The target is eS24, a protein of the small ribosomal subunit. Its site combines an exposed β-strand near the N-terminus, neighboring strands and loops, and one face of a helix.

Target sequence: MDKAAVVVRTRKVLTNRLLSRKQFVVEVVHPGKANVSKKDLKTTIAKLHKVADPETIFLFGFKTDFGGGKSTGFGLIYDNLEIAKKYEPKYRLARAGLYTKPQTSRKQRKEKKNRLKKAGKKTAKK

The binder is a nanobody (VHH) with this starting sequence: EVQLVESGGGLVQPGGSLRLSCAASGFRIRRRAISWVRQAPGKGLEWIGTIDVRGSIDYNPSLKSLVTISRDNSKNTLYLQMNSLRAEDTATYYCAASLDENDDSPTVIFAYWGQGTTVTVSS

Numbering is sequential along each chain and follows no antibody scheme. The binder's CDR3 pairs its backbone with target A4, V6 and V8 and reaches the helix at T44, K47 and L48, while its framework covers target V7, R9, E27, V29 and P31. All structures here are computed, so every effect on binding is a prediction. Mutations always name binder residues, and each mutant is built on and compared with the working design, the best one so far.

F110Y/A111K changes binder F110, which lies against target A5 and V7 and pairs with the backbone of V6 and V8, and binder A111, which touches target L48. Introduced together, the mutations give a predicted affinity that is severely compromised. No reliable complex emerges, so contacts cannot explain the loss. Both mutations add polarity beside hydrophobic residues, and either could contribute.

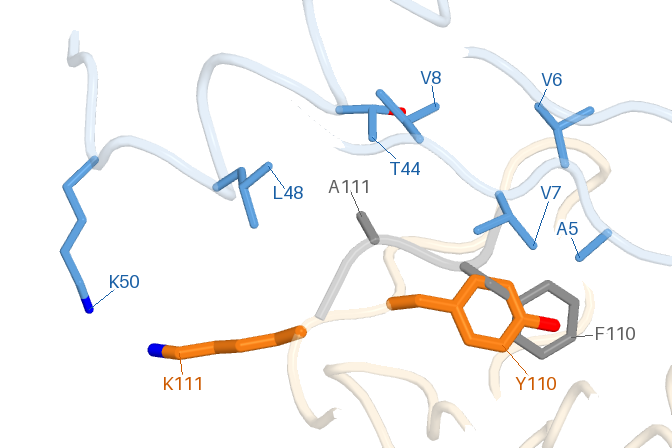
F110Y/A111K near target A5, V7 and L48, with old side chains in gray, new ones in orange and target residues in blue. These views use one predicted model apiece and draw its polar contacts as dashes; the text goes by what most predictions agree on, which may be fewer bonds.

D104S/T107D replaces an aspartate salt-bridged to target K3 and a threonine that grazes target A4 and V6. Checked in silico, it looks like a downgrade. Binder D107 gains a salt bridge to target K33, but S104 has no lasting contact and V108 loses its backbone hydrogen bond to target A4. The new charge pair may not make up for the frayed strand pairing.

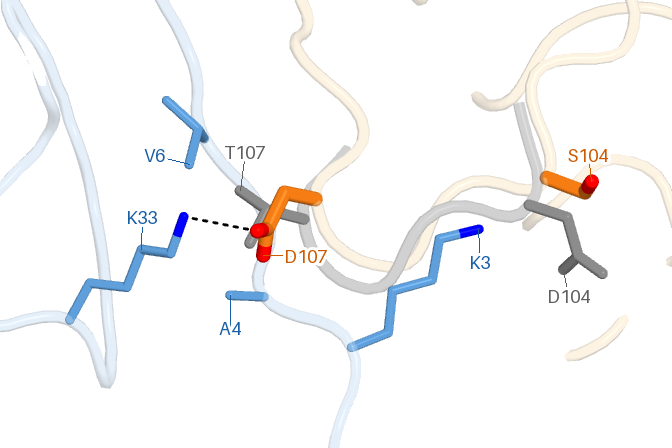
D104S/T107D with target K3, A4, V6 and K33.

A96D/V108A alters an alanine with no stable target contact and a valine that rests on target K3 and pairs with A4 and V6. Judged against the working design, this mutant's predicted hold is far looser, and it has no dependable bound structure. A charge at the base of CDR3 might disturb the loop, and alanine favors a strand less than valine does, but the effects cannot be separated.

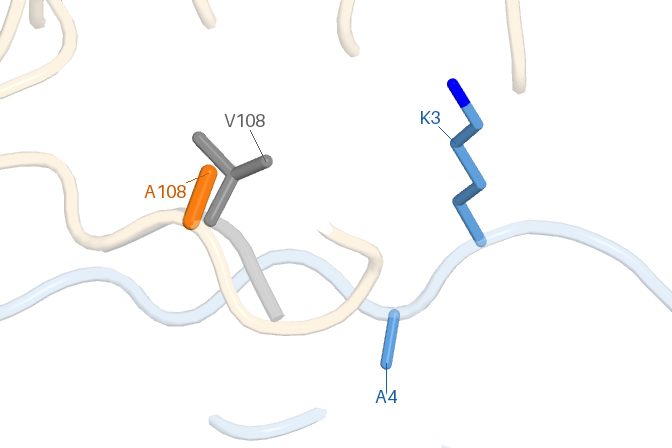
V108A beside target K3 and A4.

V108W/A111L enlarges the same valine, next to target K3, and the alanine on target L48. Modeled binding is worse than that of the working design. Binder W108 keeps the valine's contacts, L111 reaches target T44 as well as L48, and binder S105 adds a backbone hydrogen bond to target K3. However, binder L99 leaves target T44 and binder Y112 leaves target L48, suggesting that the added bulk displaces neighbors from the helix.

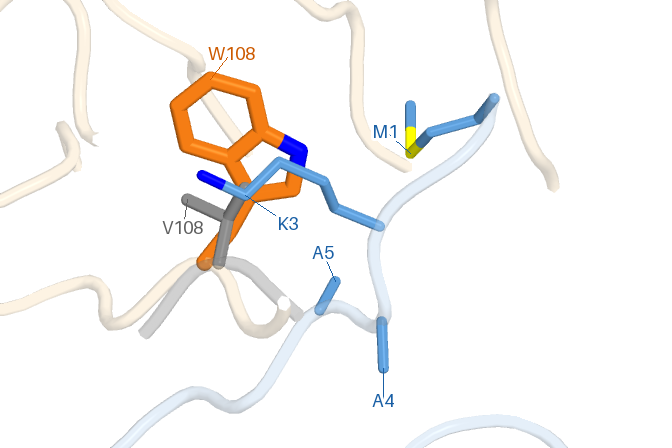
V108W with target M1, K3, A4 and A5.

T107Q lengthens the residue that only brushes target A4 and V6. Engagement with the target is predicted to intensify, and the mutant becomes the working design. The glutamine packs against target V6, A34 and V36 and hydrogen-bonds to the backbone of N35. Binder S105 also bonds to target K3, and binder V108 meets target M1. In this setting, a longer polar side chain seems to bridge the gap to the target loop.

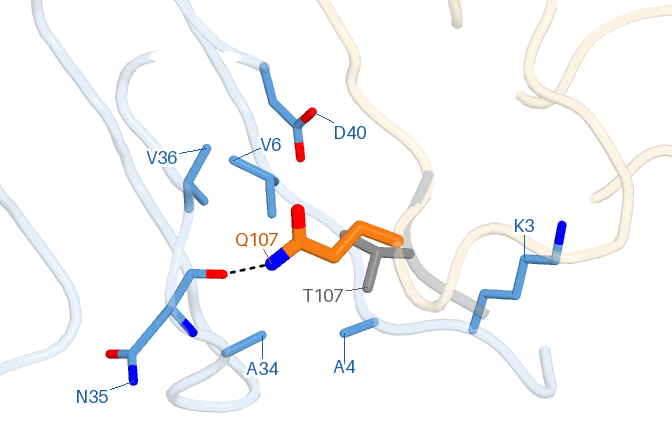
T107Q among target V6, A34, N35 and V36.

F110Y, now alone, adds a hydroxyl to the ring lying on target M1, A5 and V7. Following this mutation, the target is expected to be bound less well than by the working design. Strand pairing and packing on A5 and V7 survive, but target M1 loses touch with the ring and with binder T50 and D52, and binder D103 loses its bond to target K3. The hydroxyl probably suits this nonpolar patch poorly and unsettles the target's N-terminus.

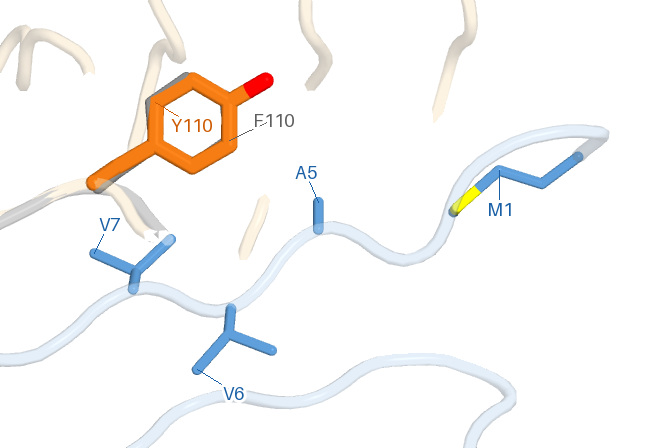
F110Y against target M1, A5, V6 and V7.

Q107I/F110P replaces the glutamine reaching target V6 and A34 through V36, along with the phenylalanine paired to target V6 and V8. The pair gives a computed affinity that is badly compromised, with no trustworthy placement on the target. Proline within a paired strand is the likelier cause, though this mutant does not isolate it.

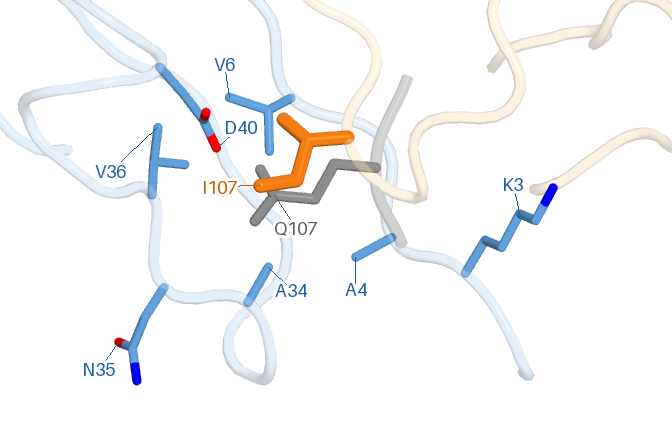
Q107I near target V6, A34, N35 and V36.

F110P changes only the phenylalanine, with its backbone pairing and its ring on target M1, A5 and V7. In silico it looks like a major downgrade, again without a credible complex. Proline is therefore enough for a large loss, leaving the effect of Q107I unknown. It has no backbone NH to donate and no aromatic ring, so it probably breaks pairing and packing at once.

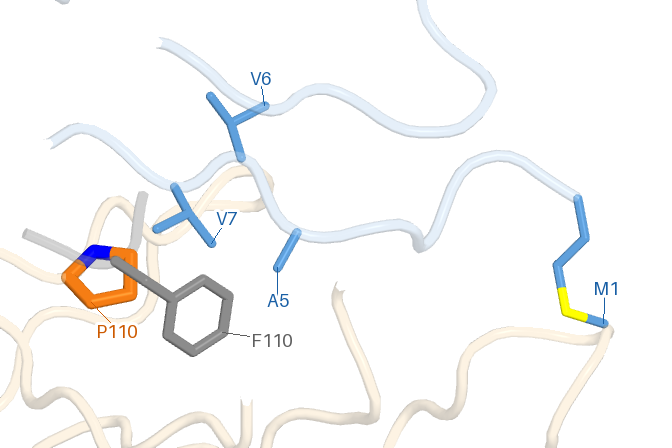
F110P alongside target M1, A5, V6 and V7.

D100Y/I109E changes an aspartate that now hardly reaches target K47 and an isoleucine resting on target V8. Relative to the working design, the modeled hold is looser. Binder Y100 packs against target K47, while binder E109 hydrogen-bonds to target T44 but sits near target D40. Contacts also shift around target M1, K3 and K33. Repulsion between the two carboxylates, together with lost hydrophobic packing, is a plausible cause.

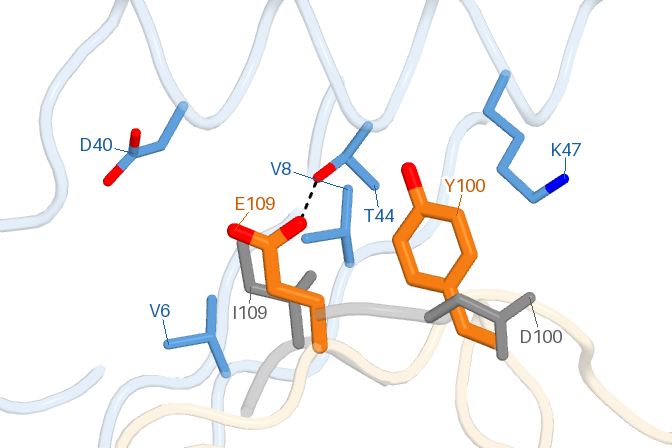
D100Y/I109E with target V8, D40, T44 and K47.

D100Y/I109M changes the same two residues, by target K47 and V8. Predicted binding is better than that of the working design, and both mutations are carried forward. The tyrosine again lies on target K47, and the methionine spans target V6 and T44. Binder D104 regains its salt bridge to target K3, although hydrogen bonds to target K3 and N35 are lost. Only position 109 differs from the previous mutant, so a flexible, nonpolar chain apparently fits between strand and helix better than an acid. The tyrosine's own share is unresolved.

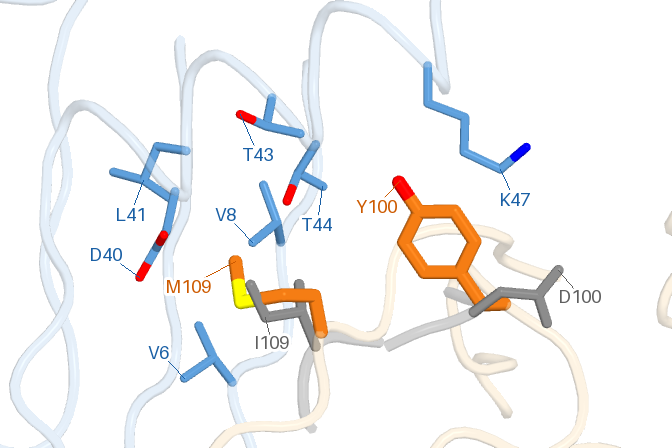
D100Y/I109M with target V6, D40, T44 and K47.

I51L/D104L alters a CDR2 isoleucine with no persistent target contact and the aspartate paired with target K3. Engagement is predicted to remain steady, and the working design stays. Neither leucine makes a lasting contact. The salt bridge appears dispensable here, perhaps because an exposed charge pair gains little over solvation by water.

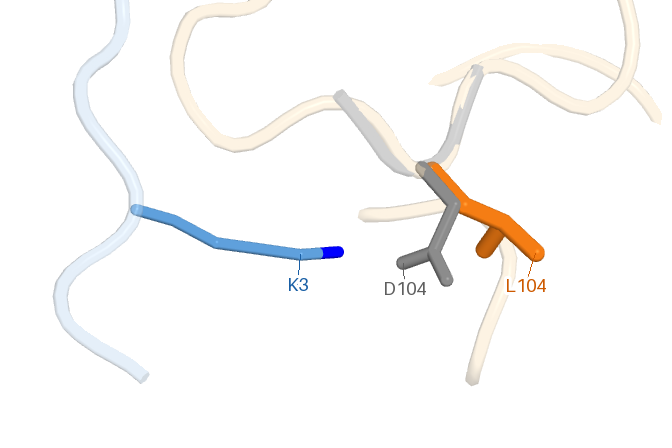
D104L next to target K3.

D52W/L99Y replaces a CDR2 aspartate, now without a stable target contact, and the leucine lying across target T44 and K47. After these mutations, the target is expected to be bound less well. The tryptophan covers target K3, A4 and A5, but the new tyrosine touches only K47, and binder Y112 comes off target L48. Despite added contacts from binder Y100, D103 and M109, the ring at 99 may fit the helix less well than leucine.

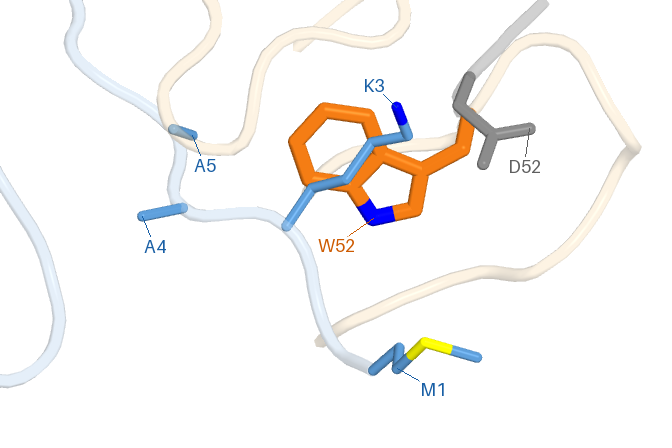
D52W near target M1, K3, A4 and A5.

Y100W enlarges the aromatic residue resting on target K47. Introduced into the binder, it gives a predicted affinity that is conserved, and tyrosine is kept. Tryptophan lies against the same lysine, which suggests that either ring covers the available part of its aliphatic chain.

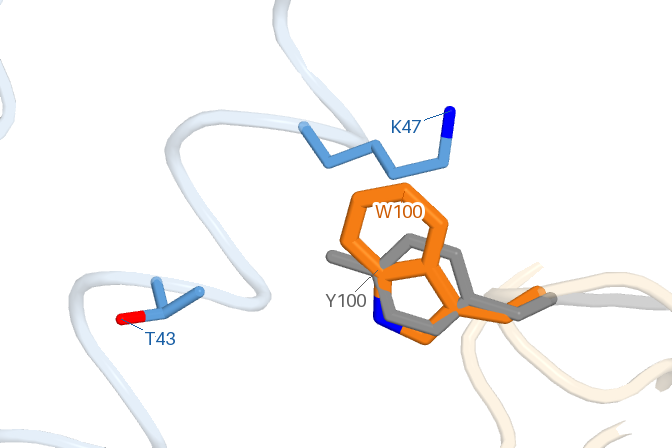
Y100W beside target T43 and K47.

S105E puts an acid in place of a serine that now just skims target K3. Checked computationally, it looks like a step down. The glutamate also only skims K3 and forms no salt bridge. Binder D103 and V108 gain contacts with target K3, and binder Q107 with target N35, so the contacts do not explain the loss.

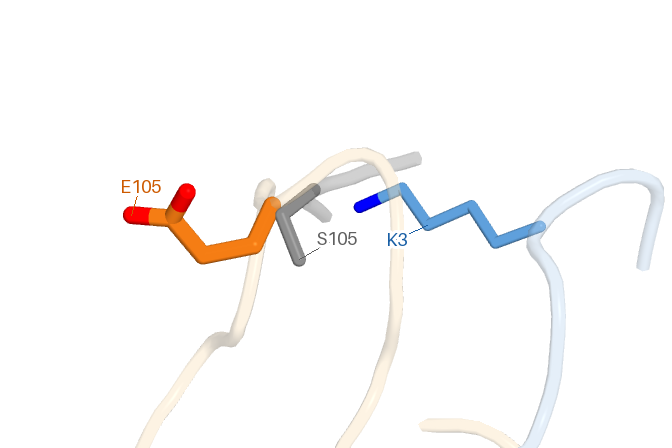
S105E next to target K3.

D52W alone replaces the CDR2 aspartate that lacks a steady partner, leaving binder L99 in place. Judged against the working design, the predicted hold is firmer, and the mutation is carried forward. The indole lies over target K3, A4 and A5, while binder S105 bonds to target K3 and binder Q107 engages target K33. The large ring probably supplies packing that aspartate cannot reach. The comparison also points to L99Y as the liability in D52W/L99Y.

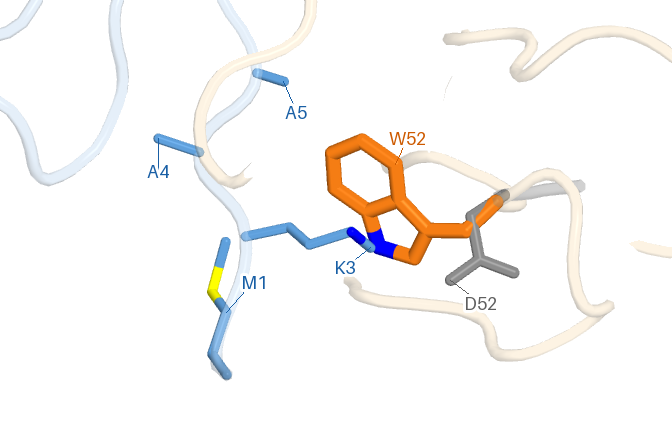
D52W with target M1, K3, A4 and A5.

L99P/P106V changes the leucine on target T44 and K47 and the proline whose backbone bonds to target A4. Computed binding is worse than that of the working design. The valine keeps the backbone bond, but the new proline misses T44. Binder Q107 trades target K33 and D40 for N35, and packing is added at target A5 and L41. Poorer helix coverage would fit the L99Y result, though neither mutation is tested alone.

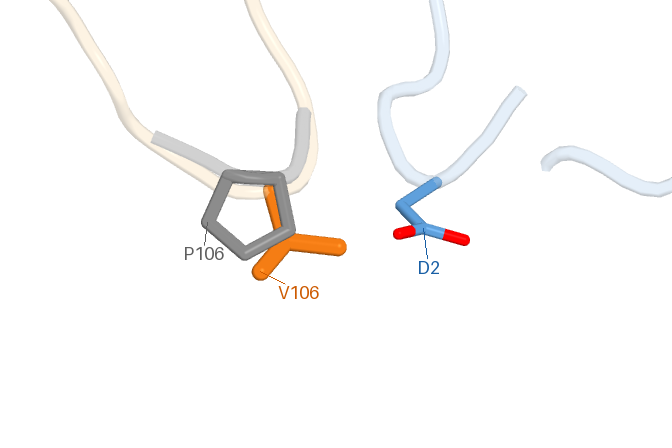
P106V near target D2.

Q107T restores threonine where glutamine packs against target V6 and K33 and hydrogen-bonds to K33 and D40. Modeled engagement remains about steady, and glutamine stays. The threonine keeps only the packing on K33. Glutamine's earlier advantage thus seems to depend on context, and may matter less with the other mutations present.

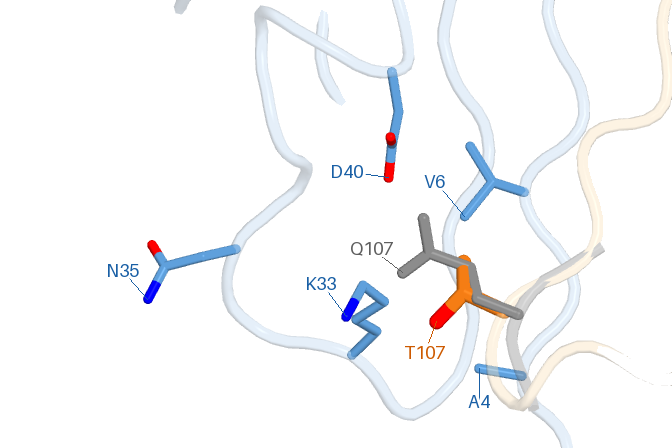
Q107T among target V6, K33, N35 and D40.

The best design overall carries D52W/D100Y/T107Q/I109M. It is predicted to bind far better than the start, with a confidently modeled interface.

Final sequence: EVQLVESGGGLVQPGGSLRLSCAASGFRIRRRAISWVRQAPGKGLEWIGTIWVRGSIDYNPSLKSLVTISRDNSKNTLYLQMNSLRAEDTATYYCAASLYENDDSPQVMFAYWGQGTTVTVSS

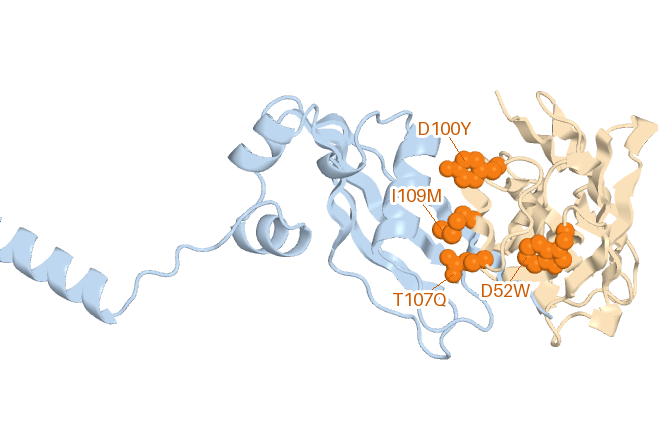
The whole final complex, with the target in pale blue, the binder in pale orange and the side chains of D52W/D100Y/T107Q/I109M as orange spheres.

The predictions favor a binder that extends the target's sheet, with the backbones of binder 106, 108 and 110 paired to target A4, V6 and V8. Around that strand they favor phenylalanine at 110 over target A5 and V7, methionine at 109 between strand and helix, and tryptophan at 52 over target K3 through A5. On the helix, the preferred arrangement has binder L99 spanning target T44 and K47, either tyrosine or tryptophan at 100, and binder Y112 on target L48. Binder framework residues V37, Q39, L45, W47 and W113 complete the interface but are not varied. Position 107 accepts glutamine or threonine in the final setting, and the salt bridge from 104 appears optional.

The predictions argue against proline or tyrosine at binder 110, glutamate at 105 or 109, and tyrosine at 99. They also lean toward keeping binder A96, V108 and A111 and avoiding proline at 99, although that evidence comes only from paired mutations.